# Side-chain swaps in a nanobody against a pyridoxamine 5'-phosphate oxidase domain protein

A lone tyrosine, set beside an arginine on a helix, stands out in a site otherwise built from strands and loops. The target is an Actinomycetota pyridoxamine 5'-phosphate oxidase N-terminal domain-containing protein, and the binder is a 116-residue nanobody. All structures and binding changes here are computed, not measured.

Target sequence: MWIIVDGGQVVFNTGRDTPKGRALARDSRVVICVDDPHPPYSFVQVQGVASLTDDSPELLDIATRIARRYMGAERAEEFGRRNAVPGELVVRVRPTKVIAGFDISG

Starting nanobody: EVQLVESGGGLVQAGGSLRLSCAASGSISSIFVMGWYRQAPGKQRVVVASILSDDVALYSNSVKGRFTISRDNAKNTVYLQMNSLKPEDTAVYYCWLLTTDLRAYWGQGTQVTVSS

Computed backbone of the complex, before any changes:
């Protein structure tokens, strides 16, 4: 799952009518797990409370910024427009606990 | 890369206070979280306190009300004021930093020993 960090929040987008979108509409408590596939194989877990917004300009901005992070500046606008479609929501997670660690078994 | 240097640890009697400091240096991208973990003898390293880039502080239940985390953004420095110390607070305290790229960095630790 592609994410960015913005103003102390973890931000991503998801479809309103997906299993994830429907679950977040029912229960705003969320756990986000991100692994680093590079040594030393760190992980991050963010526990928090999600808020969802249905605002097309914000969705385009967020989707473009996410695309820039994962696809680079050259592809950011193309992928931002492609992903910022009707039915997508911006999800903002306000952290209540942040855990980080390393997989030291390797 | 990023280096974290802790200071302020030591030996203190129960009921006493200590203030830990941690300075971050090096090639630091934007900071998401700074904070403190501790590792007691024979136990896993656990989170104690965190401060987010918007100055929201998060505490474990075991230290809430006794410890206060704060930071100085100009110096990339985080502090932990530890009051009403108990023998169970004895541990190595590690500074940690999480960037907005979700990269975690750790200091080498500073020993805190609380005697009865």
């Amino acid at each position: 799952m592609w994410i960015i960090v913005d103003g102390g929040q973890v931000v991503f987008n998801t479809g309103r009518d997906t299993p994830k979108g429907r679950a977040l509409a029912r229960d705003s408590r969320v756990v986000i797990c991100v692994d680093d596939p590079h040594p030393p194989y760190s992980f991050v877990q963010v526990q928090g409370v999600a808020s969802l917004t249905d605002d097309s300009p914000e969705l385009l901005d967020i989707a473009t910024r996410i695309a820039r992070r994962y696809m680079g500046a050259e592809r950011a606008e193309e992928f931002g427009r492609r992903n910022a479609v009707p039915g997508e929501l911006v999800v903002r997670v306000r952290p209540t606990k942040v855990i980080a660690g390393f997989d030291i078994s390797g | 890369e990023v280096q974290l240097v802790e200071s302020g640890g030591g030996l203190v009697q129960a009921g006493g206070s200590l203030r830990l400091s941690c300075a971050a240096s090096g090639s630091i991208s934007s900071i998401f979280v700074m904070g403190w973990y501790r590792q007691a003898p024979g136990k896993q390293r656990v989170v104690v306190a965190s401060i987010l880039s918007d100055d929201v502080a998060l505490y474990s239940n075991s230290v809430k009300g006794r410890f206060t985390i704060s930071r100085d953004n100009a110096k990339n420095t985080v502090y932990l004021q530890m009051n009403s110390l108990k023998p169970e607070d004895t541990a190595v305290y590690y500074c940690w930093l999480l960037t907005t790229d979700l990269r975690a960095y750790w200091g080498q630790g500073t020993q805190v020993t609380v005697s009865s």

Numbering is sequential along each chain, not by an antibody scheme. Swapped residues belong to the binder, and the residues they touch to the target. Each mutant is built on and compared with the reference, the best design so far.

## p.Asp101Trp

Asp101 in CDR3 makes a backbone hydrogen bond to target Arg69. What does tryptophan do here?

Result: Predicted affinity is about unchanged, and the reference stays. Trp101 lies against Arg69 and Tyr70, perhaps only compensating for the lost bond.

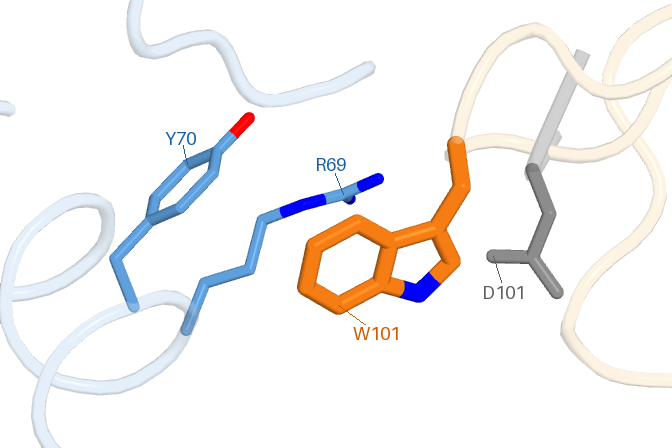
The p.Asp101Trp swap, with the old side chain gray, the new one orange and target Arg69 and Tyr70 blue. In every panel, a dashed line is a polar contact in that particular model; the text follows the consensus of the predictions, so the two can differ.

## p.Asp101Trp/p.Ala104Leu

In CDR3, Asp101 bonds to target Arg69, while Ala104 only grazes Ala100. What if both grow?

Result: The score is essentially level, so neither swap is kept. Trp101 meets Arg69 and Tyr70, and Leu104 reaches Phe43 and Val44. The pose shifts and binder Tyr37 loses its hydrogen bond to Ala100, so gains and losses may cancel.

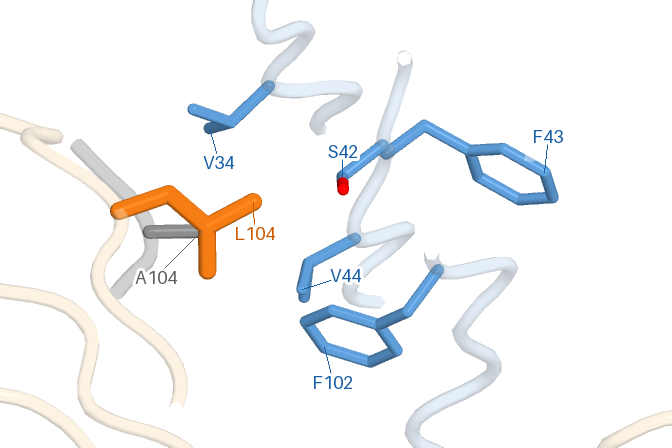
The p.Ala104Leu swap near target Phe43 and Val44, with the old binder laid onto the new pose.

## p.Phe32Leu

Phe32 in CDR1 nestles among target Val5, Gly8, Val10 and Pro95. How does leucine compare?

Result: The modelled interface deteriorates sharply, and no reliable pose emerges. Leucine is still hydrophobic, so this spot probably needs a ring's size or flatness.

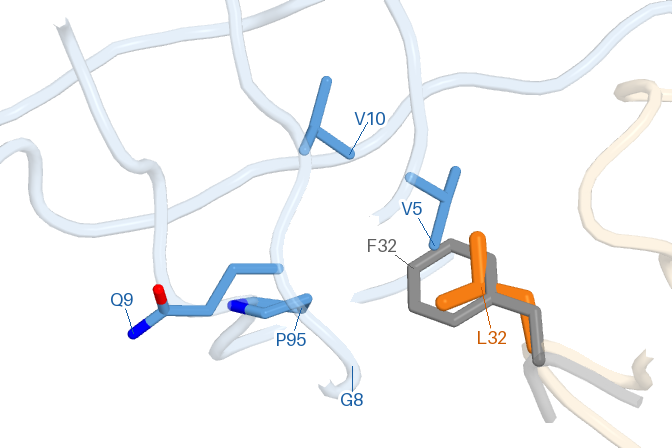
The p.Phe32Leu swap among target Val5, Gly8, Val10 and Pro95.

## p.Phe32Leu/p.Leu52Asp/p.Asp54Ala

Phe32 and CDR2's Leu52 both touch target Pro95, and Asp54 forms a salt bridge with Arg94. What follows from changing all three?

Result: Predicted affinity decreases greatly, and the binder cannot be placed with confidence. Leu32 was damaging alone, so the effects of putting a charge beside Pro95 and removing the salt bridge remain unknown.

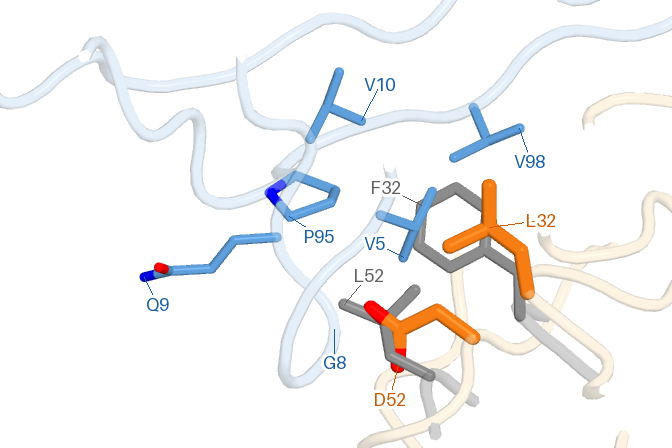
The p.Phe32Leu/p.Leu52Asp swaps near target Val5, Val10 and Pro95.

## p.Asp54Glu/p.Thr100Ile/p.Asp101Glu

Asp54 pairs with target Arg94, CDR3's Thr100 touches Val5, and Asp101 bonds to Arg69. How do longer side chains fare?

Result: They are expected to hurt badly. Ile100 and Glu101 preserve the old contacts, but Glu54 leaves Arg94 for Gly7. The broken salt bridge may contribute, though no swap is isolated.

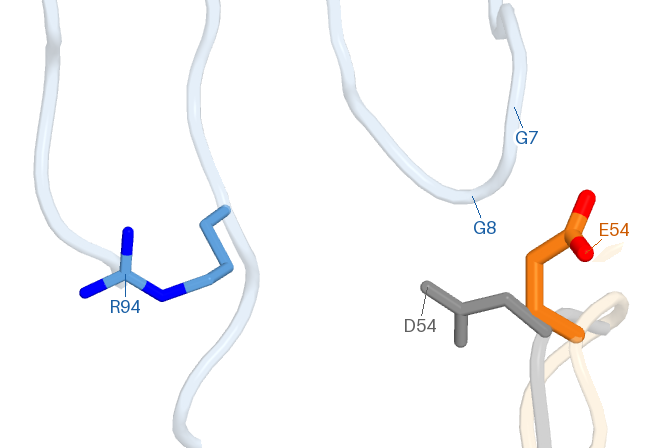
The p.Asp54Glu swap beside target Gly7, Gly8 and Arg94.

## p.Ser50Arg

Ser50 in CDR2 just brushes target Val98. What happens with arginine's longer reach?

Result: The swap is predicted to weaken binding severely, leaving no dependable pose. A bulky, charged group probably fits poorly against this nonpolar strand residue.

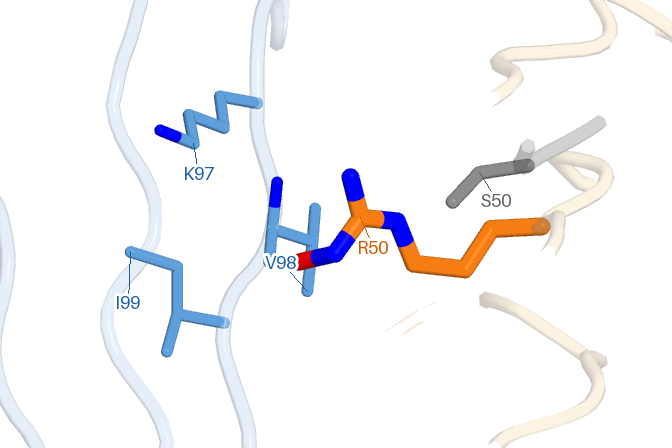
The p.Ser50Arg swap facing target Lys97, Val98 and Ile99.

## p.Leu58Tyr/p.Leu98Pro/p.Asp101Asn

Leu58 in CDR2 rests on target Thr96 and Leu98 in CDR3 on Val44, while Asp101 bonds to Arg69. How does this combination compare?

Result: It is far inferior by the score. In a shifted pose, Tyr58 meets Lys97, Asn101 holds Arg69, and Pro98 scarcely reaches Val44. Proline may distort CDR3, but the other swaps could share the blame.

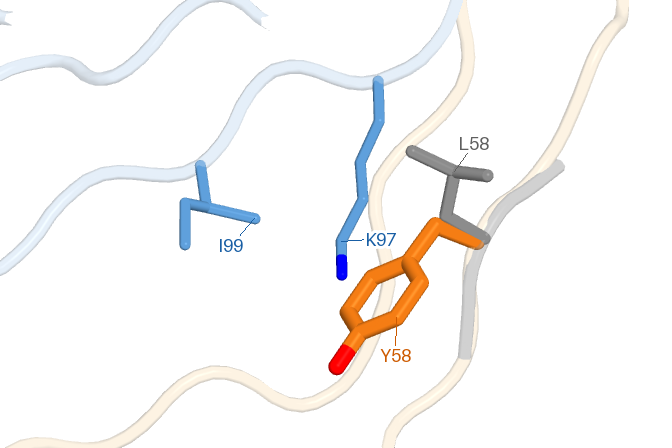
The p.Leu58Tyr swap near target Lys97 and Ile99, with the old binder laid onto the new pose.

## p.Phe32Trp/p.Leu52Val/p.Asp101Trp

Phe32 sits among target Val5, Gly8, Val10 and Pro95, Leu52 touches Pro95, and Asp101 bonds to Arg69. What do two tryptophans and a valine bring?

Result: Predicted affinity increases, making this mutant the reference. The pose shifts, and Trp32 keeps the old partners, adds Val46 and hydrogen-bonds to the Gly8 backbone. Val52 touches Gly8 and Pro95, while Trp101 covers Arg69 and Tyr70. Indole offers more surface than phenyl, plus an NH donor, and the smaller Val52 may make room for it. Trp101 was neutral alone, but individual credit cannot be assigned.

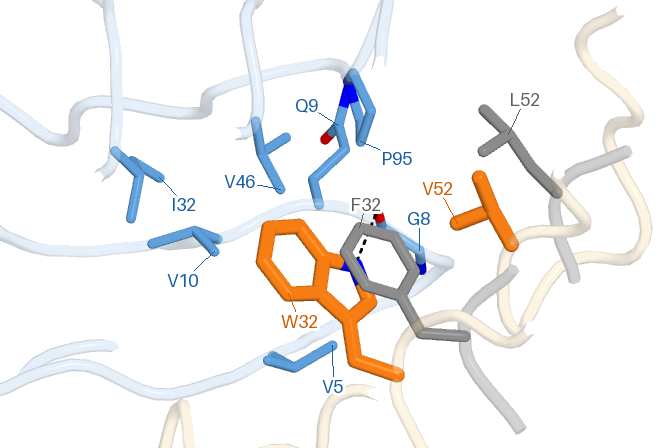
The p.Phe32Trp/p.Leu52Val swaps among target Gly8, Val10, Val46 and Pro95.

## p.Trp32Lys/p.Thr100Val

Trp32 occupies the valine-rich patch by target Gly8, and Thr100 contacts Val5 and Arg69. What do lysine and valine do in their place?

Result: The pair is expected to hurt greatly, and no trustworthy pose is found. Burying lysine's charge among valines is the likelier cause, although this mutant does not separate the swaps.

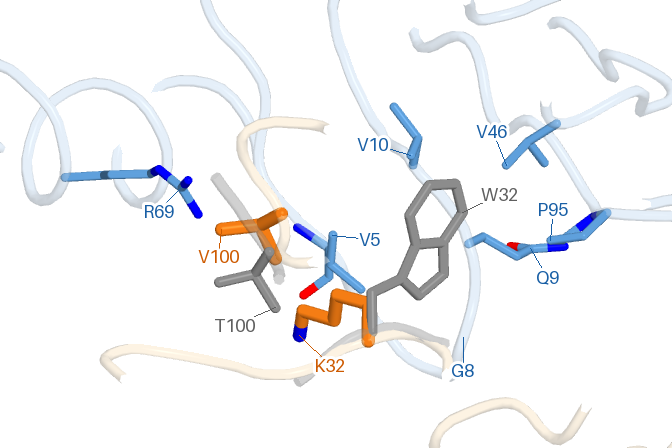
The p.Trp32Lys/p.Thr100Val mutant laid onto the earlier pose, near target Val5, Gly8 and Arg69.

## p.Ala104Leu

Ala104 now sits at the edge of contact with target Val34 and Val44. What does leucine do in this background?

Result: The modelled interface improves, and Leu104 joins the reference. It presses against Val34, Phe43 and Val44, plausibly filling hydrophobic space that alanine leaves empty. The same swap brought no gain alongside Trp101 earlier, so its value seems to depend on the changes at 32 and 52.

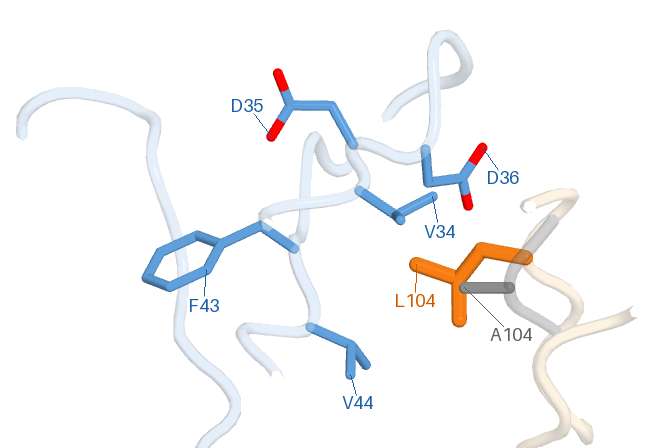
The p.Ala104Leu swap beside target Val34, Phe43 and Val44.

## p.Asp54Glu/p.Trp101Asn/p.Leu102Val

Asp54 lies against target Gly7 and Gly8, Trp101 against Arg69 and Tyr70, and CDR3's Leu102 against Ile3 and Ile32. What comes of replacing them together?

Result: Predicted affinity decreases steeply. Smaller CDR3 side chains may sacrifice nonpolar contact, but without a credible pose the cause stays unclear.

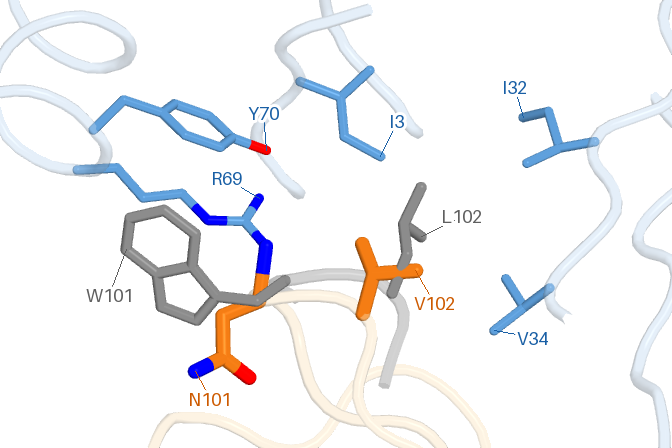
The p.Trp101Asn/p.Leu102Val swaps near target Ile3, Ile32, Arg69 and Tyr70.

## p.Ser50Met/p.Leu104Met

Ser50 touches target Val98, and Leu104 covers Val34, Phe43 and Val44. How do two methionines fare?

Result: This mutant is inferior by the score. Met50 stays on Val98, Met104 trades Val34 for Ser42, and binder Val47 loses Ile99 and Ala100. Crowding at 50 or a looser fit at 104 could be responsible.

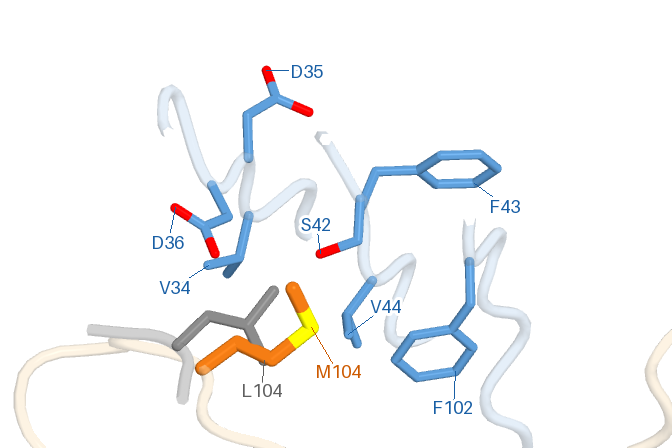
The p.Leu104Met swap near target Val34, Ser42, Phe43 and Val44.

## p.Ser50Leu/p.Trp101Asn/p.Leu104Asn

Ser50 meets target Val98, Trp101 the helix at Arg69 and Tyr70, and Leu104 the patch around Val44. What if the first turns nonpolar and the others polar?

Result: The combination is predicted to weaken binding. Leu50 keeps Val98, but Asn101 hardly reaches Arg69. Asn104 retains Val44 and hydrogen-bonds to Ser42 while giving up Val34 and Phe43. The new bond apparently cannot repay the lost packing.

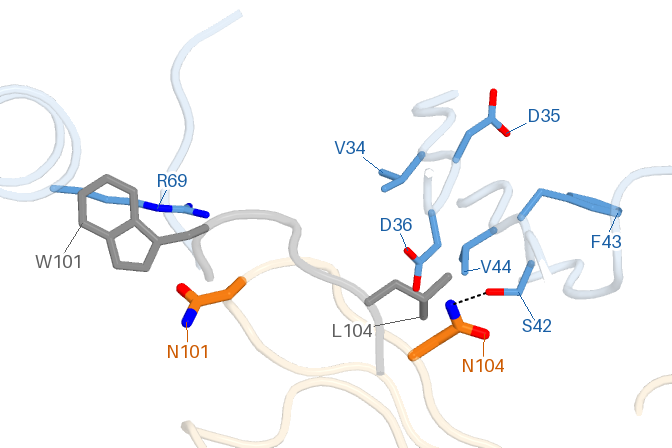
The p.Trp101Asn/p.Leu104Asn swaps near target Val34, Ser42, Val44 and Arg69.

## p.Val33Ile/p.Thr100Val

Val33 in CDR1 has no consistent partner, while Thr100 touches target Val5 and hydrogen-bonds to Arg69 through both backbone and side chain. What does extra hydrophobicity do?

Result: It is expected to help, and both swaps enter the reference. Ile33 reaches Val46. Val100 loses the hydroxyl's bond but keeps Val5 and the backbone bond, and framework Tyr37 and Tyr94 gain contact with target Phe102. Added nonpolar burial may explain the gain, though neither swap is tested alone.

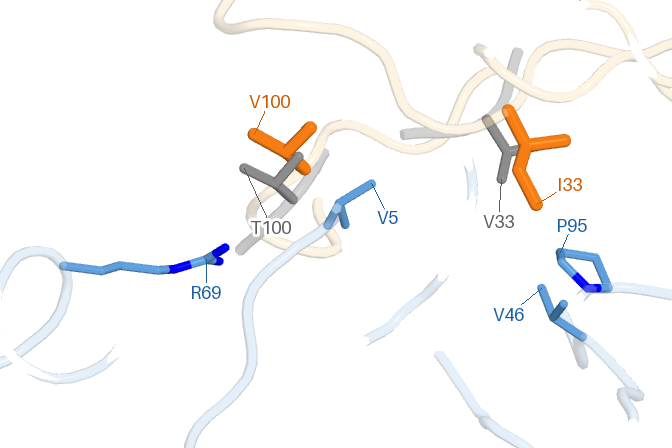
The p.Val33Ile/p.Thr100Val swaps near target Val5, Val46 and Arg69.

## p.Val52Trp

Val52 shares target Gly8 and Pro95 with binder Trp32. How does a second indole fare here?

Result: The modelled interface deteriorates markedly. Trp52 reaches Val46, Pro95 and Val98, but binder Trp32 and Leu58 lose Pro95, and Ser50 loses Val98. The large ring seems to win contacts by displacing its neighbours.

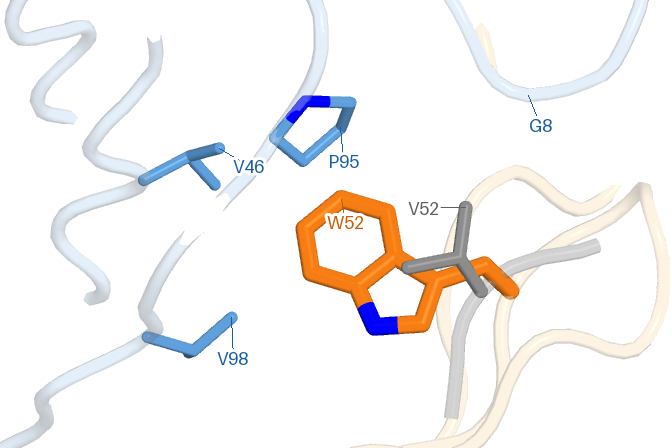
The p.Val52Trp swap among target Gly8, Val46, Pro95 and Val98.

## p.Leu102Met

Leu102 leans on target Ile3. What changes with unbranched methionine?

Result: Predicted affinity holds about steady, and the reference keeps leucine. Met102 touches Val34 instead, apparently an even exchange of hydrophobic partners.

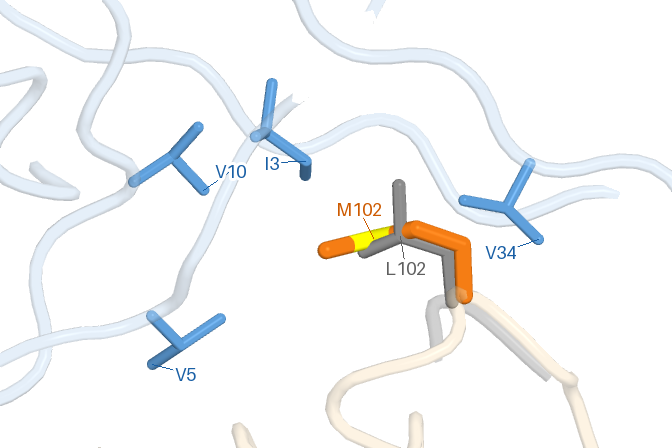
The p.Leu102Met swap near target Ile3 and Val34.

## p.Leu98Phe/p.Leu102Pro

Leu98 contacts target Val34 and Val44, and Leu102 contacts Ile3. What happens when both become rings?

Result: The mutant is far inferior by the score. Phe98 adds Val46 and Pro102 moves to Val34, while binder Trp32 loses Gly8. Either phenylalanine's bulk or proline's rigidity could disturb the fit.

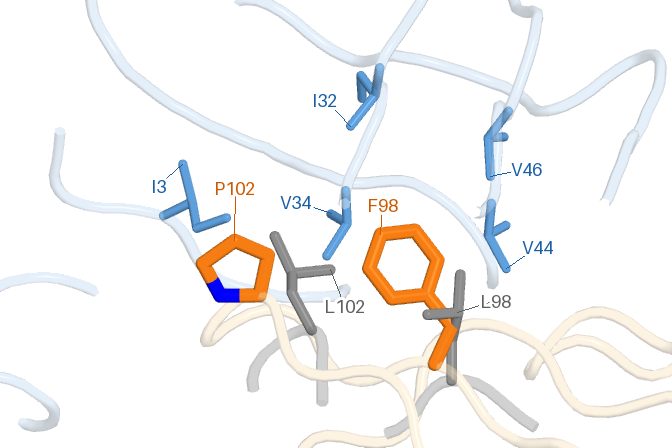
The p.Leu98Phe/p.Leu102Pro swaps near target Ile3, Val34, Val44 and Val46.

## p.Leu98Phe

Leu98 rests on target Val34 and Val44. What does phenylalanine do by itself?

Result: It is predicted to weaken binding greatly, even without the proline. Phe98 again adds Val46, but binder Tyr37, Tyr94 and Trp96 lose their packing against Ala100, Phe102 and Val44, respectively. The ring may wedge the surfaces apart.

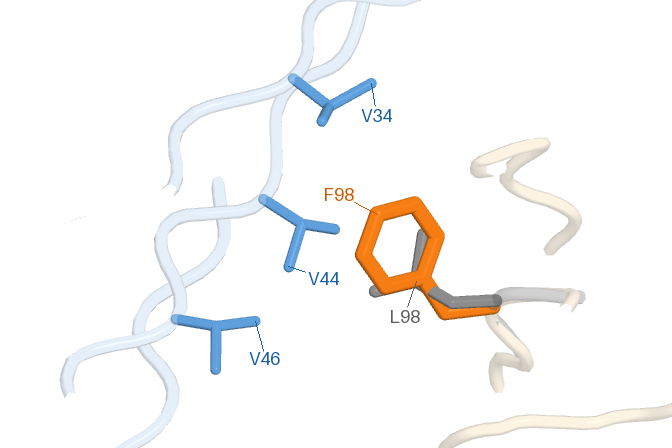
The p.Leu98Phe swap against target Val34, Val44 and Val46.

## What this target wants

The best design carries p.Phe32Trp/p.Val33Ile/p.Leu52Val/p.Thr100Val/p.Asp101Trp/p.Ala104Leu. It is far superior to the start by the score, and its interface is predicted with confidence.

Final nanobody: EVQLVESGGGLVQAGGSLRLSCAASGSISSIWIMGWYRQAPGKQRVVVASIVSDDVALYSNSVKGRFTISRDNAKNTVYLQMNSLKPEDTAVYYCWLLTVWLRLYWGQGTQVTVSS

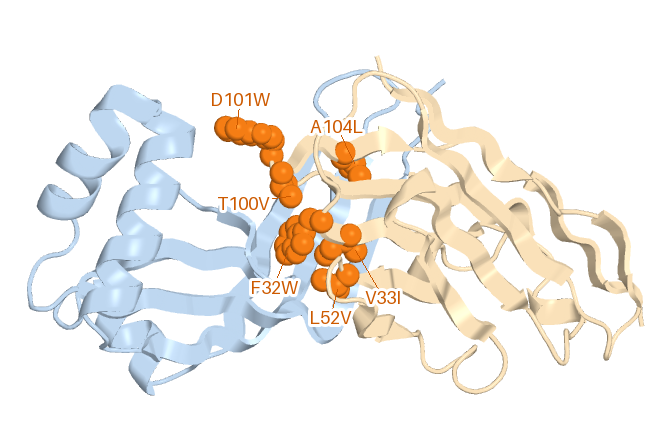
The whole final complex, with the target pale blue, the binder pale orange and side chains that differ from the start as orange spheres.

The predictions favor closely fitted hydrophobic side chains across the target's valine-rich strands. Binder position 32 calls for a large aromatic, with tryptophan also bonding to the target's Gly8 backbone, accompanied by isoleucine at 33 and compact valine at 52. Leucines at 98 and 104 suit target Val34 and Val44, valine at 100 covers Val5, and 102 accepts leucine or methionine. Binder Trp101 covers the helix but shows no benefit alone, while framework Tyr37, Tyr94 and Trp106 gather around target Phe102.

The predictions disfavor leucine at 32, arginine at 50, tryptophan at 52 and phenylalanine at 98. Lysine at 32, glutamate at 54 and CDR3 prolines or asparagines are also suspect, though seen only in combinations. Extra bulk appears useful where it fills a gap, and costly where it pushes neighbouring residues off the target.